Substitutions in a minibinder against a DUF6036 domain-containing protein

The target is a DUF6036 domain-containing protein from Acidobacteriota.

Target sequence: MSTKTHPPEPWHSFFHDLDDAADTVVRLDCIGGFVVTQMYGLERSTADIDVIEIAPRTASDRLMDLALQGRPLHKKHRIYLDRVAVASIPENYEDRLVEMFPGAYRYLRLMALDPYDIALSKLERNNQKDRDDVRFLAHSIPLDLSVLEERYKAELRWQLGRPDREDLTMRLWLEMLHE

Starting binder sequence: KEKKKMKKRLEKLSIKLKRIIKKLEKLLKKSKSSSDDDDSDDDDDDDIDEIIYLLRRLLTAIIIFKELKKEAKK

Computed backbone of the complex, before any changes:
């Protein structure tokens, strides 16, 4: 279990520079490989940080201008922020955020999505890599599968255009994860 | 209560729609610009697949937006 007070390099230097550019407290709601690697021990190489939201919005544009793919901090550190546009996220995910490295930065607050919310964010795409990630989370946390299913029904299903299809996906996931 | 919840959902969908549209525009500009580049045909196929995926997701979000507007009007 990691008890580190800040991310390893090159992430720490990247976030330090981003923190220097911030002039107020800024929350980054993070998902994807960065969170699974840093919080849950998945060994995966990644060059990006997937961000659902940056709050307050007034800080968002300036930080993204520095840290998006091709921007100065990407060139310096070979890591970048990527804004999540497409994935559907359980509705109340903000209530379950956990700070990844409390006290590491003056202004930045790196928030991790709850592992159930991360798993459910992969349901619509449902490729083999997504299923491998979900299987890893289910074993490592471990996930309570009744919580996973209830959260799908309560907070995600309404956002999906073909709920019959995703209902089936959810059922197949539950079968996969019992194995 | 219910109207406030529906209003928040409509706002989130509107933001999602705008983000999908912006990503589609970026991919379409990239496809035009890279016509001079001979690096990879696989990049073009991946871009087309992503455009198709984004269009599917855009249509889905529009349908749900329309349904929620009907419910909010009840």
């Amino acid at each position: 279990m990691s008890t580190k007070t800040h991310p390893p390099e090159p992430w720490h230097s990247f976030f330090h520079d981003l923190d220097d550019a911030a002039d107020t407290v800024v929350r980054l709601d993070c998902i994807g490989g960065f969170v699974v690697t840093q919080m849950y021990g998945l060994e995966r190489s990644t060059a990006d940080i997937d961000v659902i939201e940056i709050a307050p919005r007034t800080a968002s544009d300036r930080l993204m201008d520095l840290a998006l793919q091709g921007r100065p901090l990407h060139k310096k550190h070979r890591i970048y922020l990527d804004r999540v546009a497409v994935a559907s996220i359980p509705e109340n995910y903000e209530d379950r955020l956990v700070e990844m490295f409390p006290g590491a930065y003056r202004y930045l607050r790196l928030m991790a999505l709850d592992p159930y919310d991360i798993a459910l964010s992969k349901l619509e795409r449902n490729n083999q890599k997504d299923r491998d990630d979900v299987r890893f989370l289910a074993h490592s946390i471990p996930l309570d599968l009744s919580v996973l299913e209830e959260r799908y029904k309560a907070e995600l299903r309404w956002q999906l255009g073909r709920p019959d299809r995703e209902d089936l996906t959810m059922r197949l996931w539950l079968e996969m994860l019992h194995e | 209560k219910e109207k406030k919840k529906m209003k928040k959902r409509l706002e989130k969908l509107s933001i999602k729609l705008k983000r999908i549209i912006k990503k589609l525009e970026k991919l379409l500009k990239k496809s035009k610009s890279s016509s001079d580049d001979d690096d990879s045909d696989d990049d073009d196929d991946d871009d087309i697949d992503e455009i198709i995926y984004l269009l599917r997701r855009l249509l889905t979000a529009i349908i749900i937006f329309k349904e929620l507007k009907k419910e909010a009007k009840k």

All structures and outcomes here are computational predictions, not measurements.

The binder bearing R9W + R57F is predicted to fall far short of the starting design. It cannot be placed reliably on the target, so both substitutions are dropped. Binder R9 originally forms a salt bridge with target E91 and rests against W158, while binder R57 pairs with target E124 and hydrogen bonds to S88. Aromatic rings cannot make those salt bridges, though which loss matters is unclear.

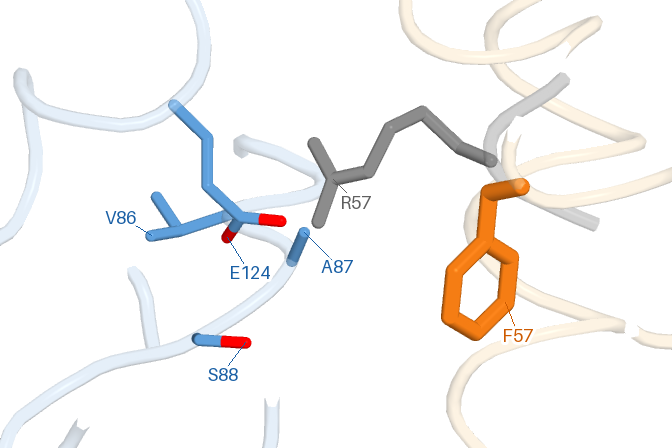
R57F near target V86, S88 and E124, with the old side chain gray, the new one orange and target residues blue. Dashes in these pictures mark polar contacts in a single prediction; the text goes by what most predictions agree on, which may be fewer bonds.

For the L13E + L54Y + R57N variant, we'd expect much weaker binding than for the starting design. Again no dependable complex emerges. The binder's leucines only graze target W158 and V86, but a charge at 13 or a bulky ring at 54 might disturb the packing of its helices. The starting design stays.

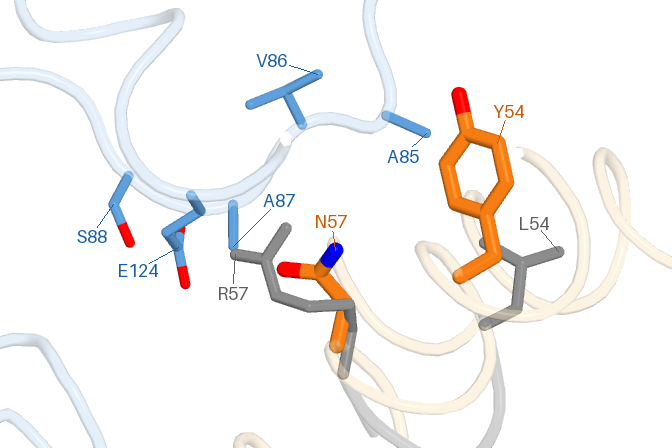
R57N and L54Y near target V86, S88 and E124.

The R57H + I64V variant shows improved predicted binding and becomes the best design so far. Binder H57 stays against target V86 but gives up the links to S88 and E124, so those are evidently dispensable. The smaller V64 keeps target W158 while releasing Q159, L160 and G161. Meanwhile, binder K23 gains a salt bridge to target D82, a hydrogen bond to the R83 backbone and contact with A85, which may explain the gain.

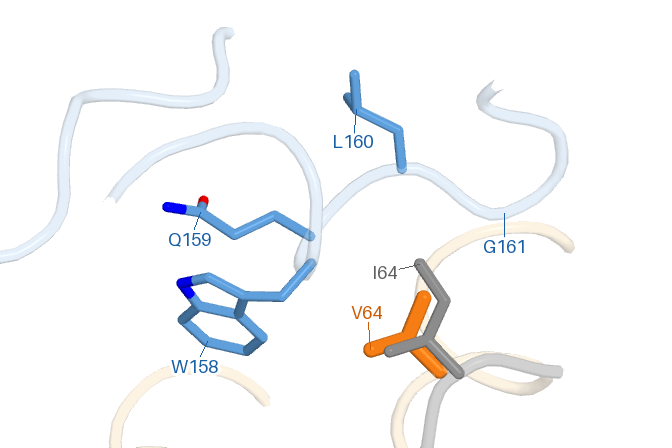
I64V beside target W158, Q159, L160 and G161.

Carrying K5Y + I15M, the binder is predicted to bind more weakly than the best design so far. Binder Y5 only skims target E91 and A154, and M15 loosens the contact that I15 has with target R57. Binder K23 also loses its polar links to target D82 and R83, and R19 its hydrogen bond to the I52 backbone. Neither substitution is kept.

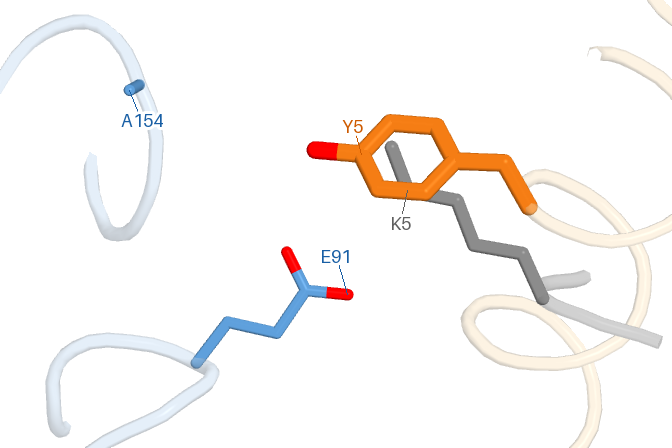
K5Y near target E91 and A154.

The model suggests that K12F + K18R + I20L leaves affinity higher than before, and all three are kept. Where binder K12 merely brushes the surface, F12 settles against target E91, W158 and Q159, plausibly because a flat, nonpolar ring suits the tryptophan's surroundings. Binder L20 covers target A85 as well as V86, although R18 brings a positive charge close to target R57. Binder R9 adds a hydrogen bond to the target's A154 backbone and K22 pairs with D61, while K16 lets go of V86.

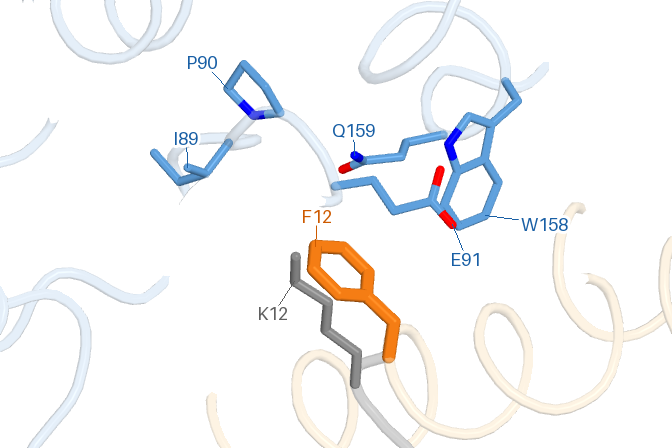
K12F among target P90, E91, W158 and Q159.

Here's what R9L + F12Q + T60I does in the prediction: it sharply lowers affinity, leaving no trustworthy binding arrangement. Leucine cannot reproduce binder R9's bonds to target E91 and A154, and glutamine lacks the ring that F12 lays against W158. Weakening both neighbors may undo this end of the interface, though T60I, near target Q159, could contribute. The candidate is discarded.

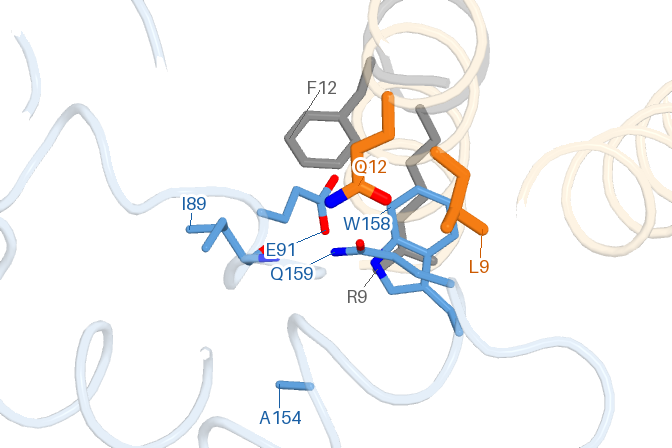
F12Q and R9L, laid onto the earlier design's pose, near target E91, A154 and W158.

The binder bearing I15K + K26A is predicted to outperform the best design so far and replaces it. Binder position 15 trades a light touch on target R57 for one on E94, whose negative charge should suit lysine. A26 gives up a faint contact with target L68. The firmer gains lie elsewhere: binder K16 regains a hydrogen bond to the target's V86 backbone, R18 leans on R57, and V64 reaches Q159.

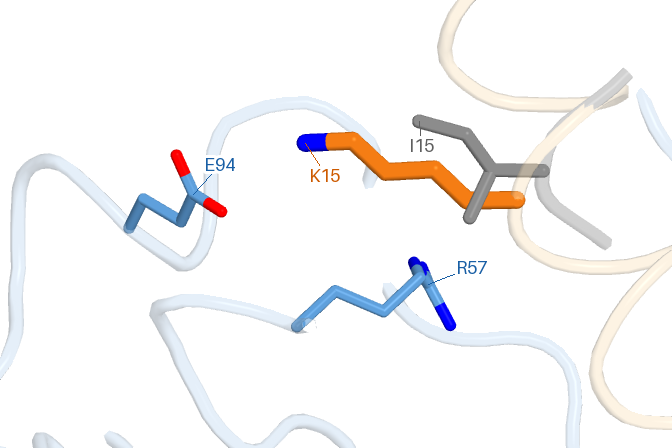
I15K with target R57 and E94.

For the L13F + R19V + Y53G variant, we'd expect binding to be far weaker, and it is set aside. Binder R19 forms a salt bridge with target E53 and a hydrogen bond to the V84 backbone; valine makes neither and no longer reaches I52. Glycine removes the binder ring covering target V86 and may destabilize its helix. These losses seem to outweigh F13's added contact with target Q159.

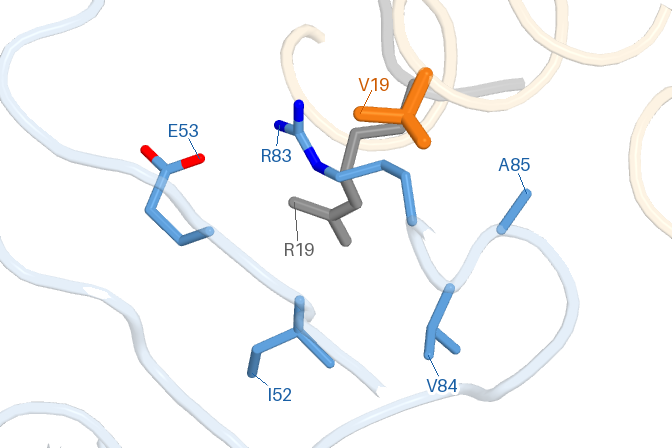
R19V near target I52, E53, R83 and A85.

The R18G + K23H + H57N variant shows reduced predicted binding and is not kept. Binder H23 preserves the hydrogen bond to the target's R83 backbone but loses the salt bridge to D82, as might be expected of a shorter, mostly neutral side chain. G18 and N57 retain only glancing contact with target R57 and V86, respectively, so several losses may add up.

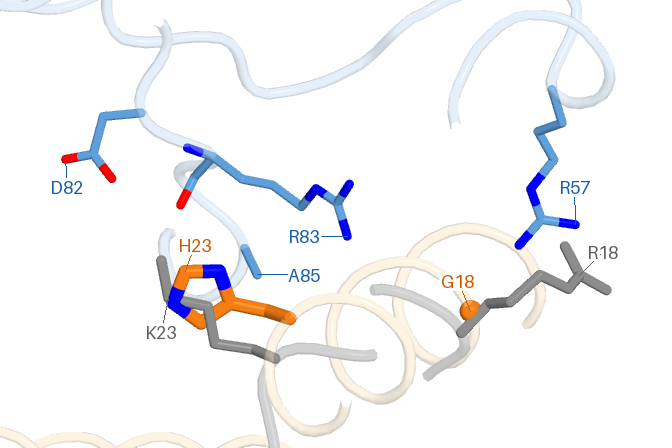
K23H and R18G near target R57, D82, R83 and A85.

Carrying I63K + K69W, the binder is expected to bind about as well as the best design so far, which stays. Neither binder position has a lasting target contact beforehand. Afterward, K63 just brushes target G161 and W69 remains uninvolved.

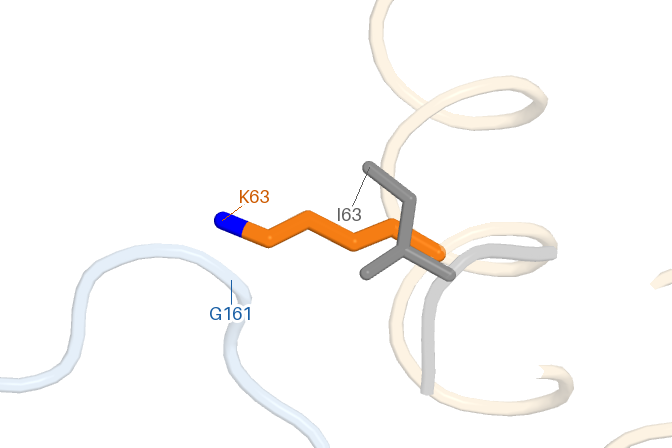
I63K near target G161.

The model suggests that L13M + A26E + D46M raises affinity, and all three are carried forward. Binder M13 lies against target W158 as leucine does, and M46, in the loop, stays clear of the target. The clearest change is binder E26, which reaches target L68 and forms a salt bridge with R83. Binder K22 and K23 also close in on that arginine as R19 leaves it, and K30 hydrogen bonds to target Q69. A better fit around R83 is a plausible explanation.

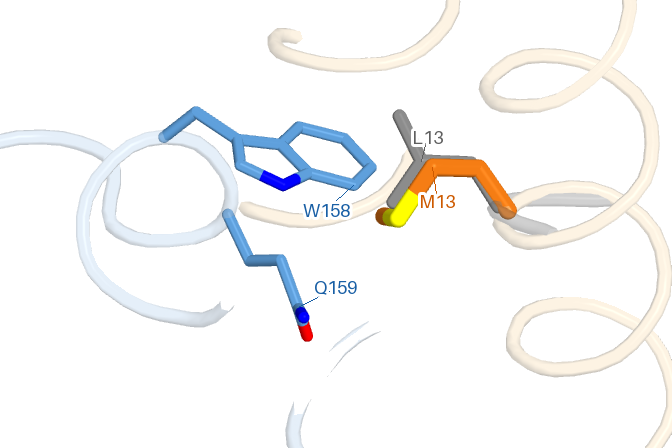
L13M beside target W158 and Q159.

Here's what L17I + E25Q + K30Y does to predicted affinity: it leaves it about the same, so none is adopted. Binder positions 17 and 25 stay out of the interface. Y30 loses the hydrogen bond to target Q69, while binder L54 gains contact with target V86. Either these changes are small or they offset each other.

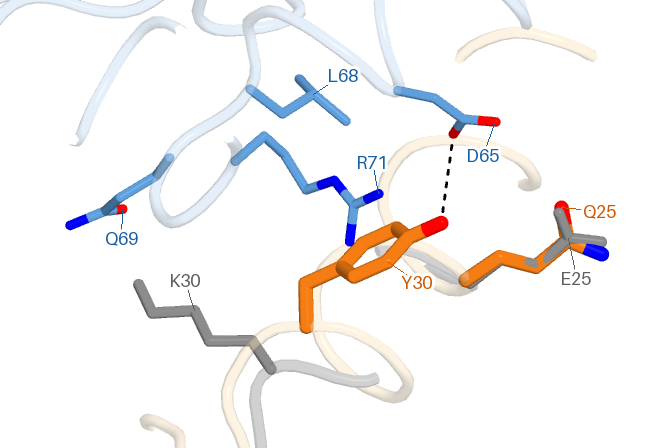
K30Y and E25Q near target L68, Q69 and R71.

The binder bearing R9V + L20I + T60S is predicted to do far worse than the best design so far and is dropped. Binder V9 still meets target W158 but cannot bond to E91 or A154, suggesting that nonpolar contact alone is insufficient here. I20 loses target V86, S60 loses its faint contacts, and binder R19 parts from target E53.

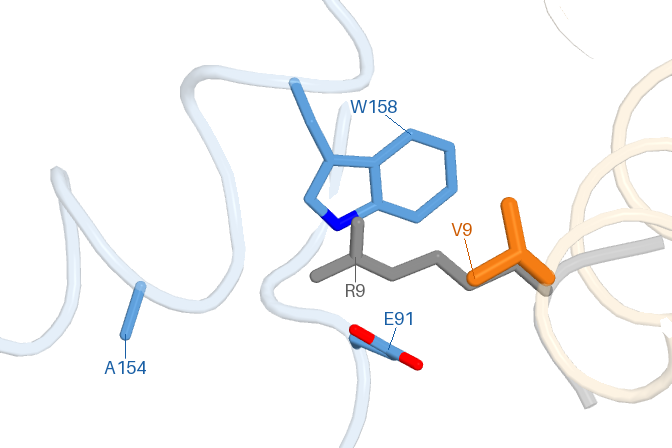
R9V near target E91, A154 and W158.

For the K29D + K30Y variant, we'd expect binding on par with the best design so far, which is retained. Binder D29 only grazes target R71, and Y30 has no lasting contact. The hydrogen bond from binder K30 to target Q69 has now gone twice without an evident penalty, so it probably contributes little.

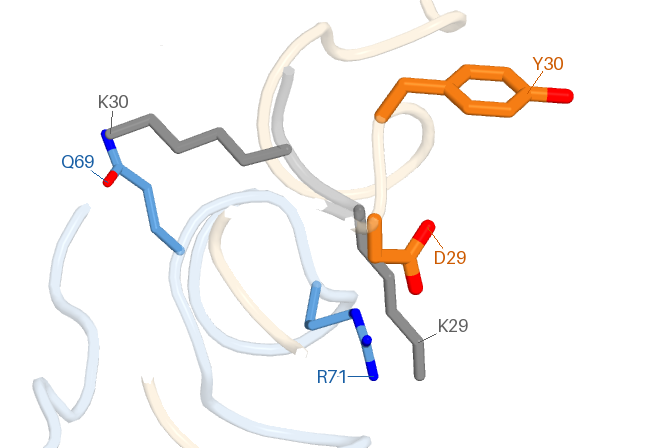
K30Y and K29D near target Q69 and R71.

The L20N + Y53G variant shows weaker predicted binding and is rejected. Both substitutions withdraw binder contact from target V86, a nonpolar side chain that leucine and tyrosine should cover better than asparagine and glycine. Binder R19 also loses its salt bridge to target E53, and a new hydrogen bond from binder K16 to target Q159 apparently does not compensate.

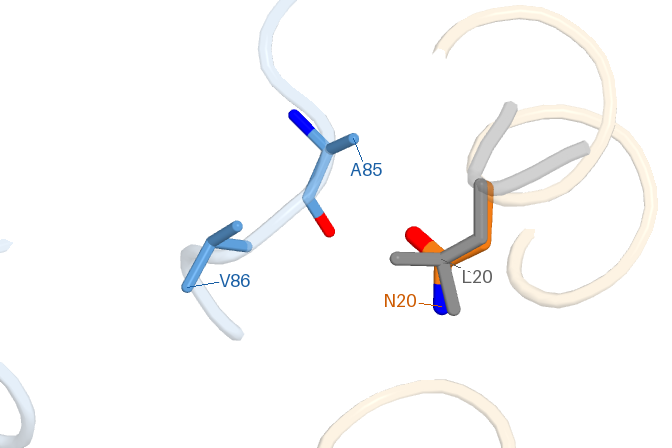
L20N beside target A85 and V86.

Carrying R9L + K30T + T60G, the binder is predicted to be much weaker than the best design so far, which stays. Binder L9 loses target E91 and A154 and hardly reaches W158, while T30 loses the bond to Q69 and G60 has no lasting contact. The binder shifts: its K8 takes over the salt bridge to target E91, but F12 leaves E91, M13 leaves W158 and K16 leaves S88. R9 may therefore help hold the helix in register, although glycine at 60 could also unsettle the fold.

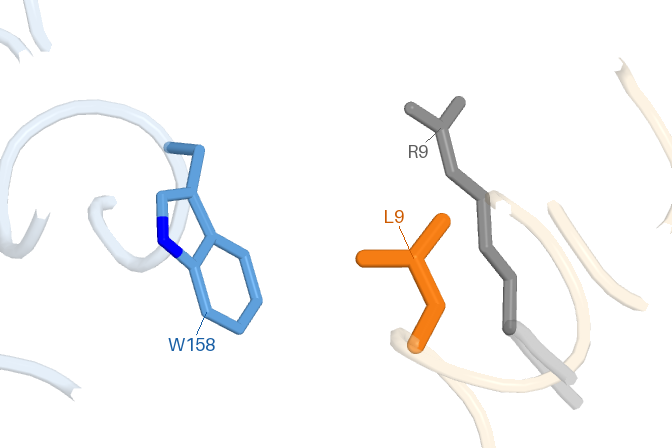
R9L near target W158, with the old binder laid onto the new pose.

The model suggests that D38G + K70I leaves affinity about where it was, and neither is kept. Binder position 38 lies in the loop and 70 near the end of the second helix, both without lasting target contact before or after.

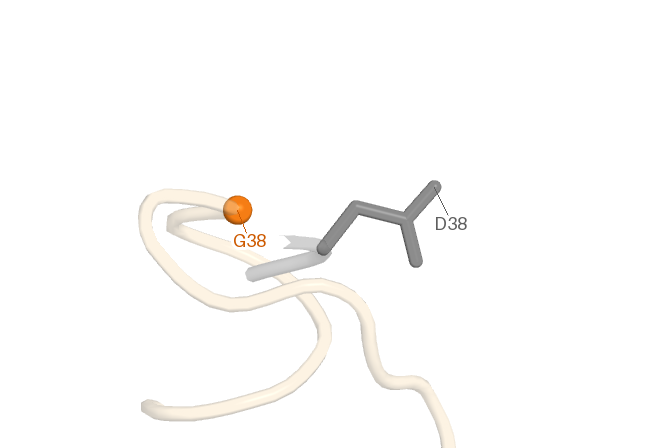
D38G, with the old binder laid onto the new pose and no target residue close enough to draw.

The best design overall carries K12F + L13M + I15K + K18R + I20L + K26E + D46M + R57H + I64V. Its interface is modelled with confidence, and it is predicted to bind far better than the starting design.

Final binder sequence: KEKKKMKKRLEFMSKKLRRLIKKLEELLKKSKSSSDDDDSDDDDDMDIDEIIYLLRHLLTAIIVFKELKKEAKK

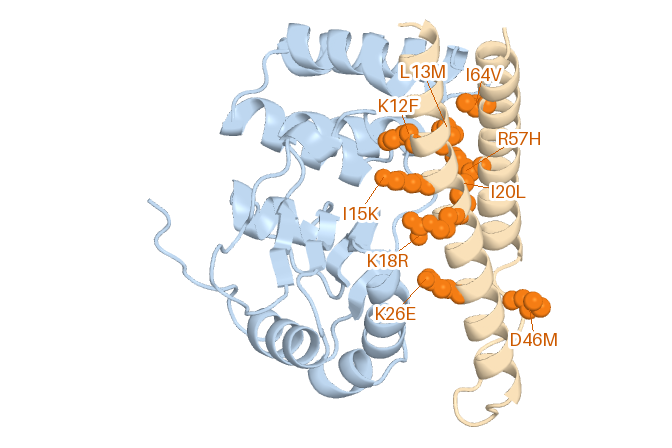
The final complex, with the target pale blue, the binder pale orange and side chains that differ from the start as orange spheres.

The predictions favor a binder whose first helix combines nonpolar cover with well-placed charges. Around target W158, they favor an aromatic ring at binder position 12 and nonpolar side chains at 13, 64 and 68. Arginine at binder position 9 adds bonds to target E91 and A154. Every candidate replacing it fares far worse, though always alongside other substitutions, often at T60. Over target A85 and V86, the favored binder residues are leucine at 20 and rings at 53 and 57.

The favored charges complement the target: binder K15 with target E94, R19 with E53, K22 with D61, K23 with D82, and E26 with R83. Binder K16 supplies a hydrogen bond to target S88. Since substitutions always come in groups, each preference is an inference. The predictions argue against removing the charges at binder positions 9, 19 and 23, uncovering target V86, or putting glycine in the contacting helices. Changes at peripheral binder positions such as 29, 30, 38, 69 and 70 appear to offer little.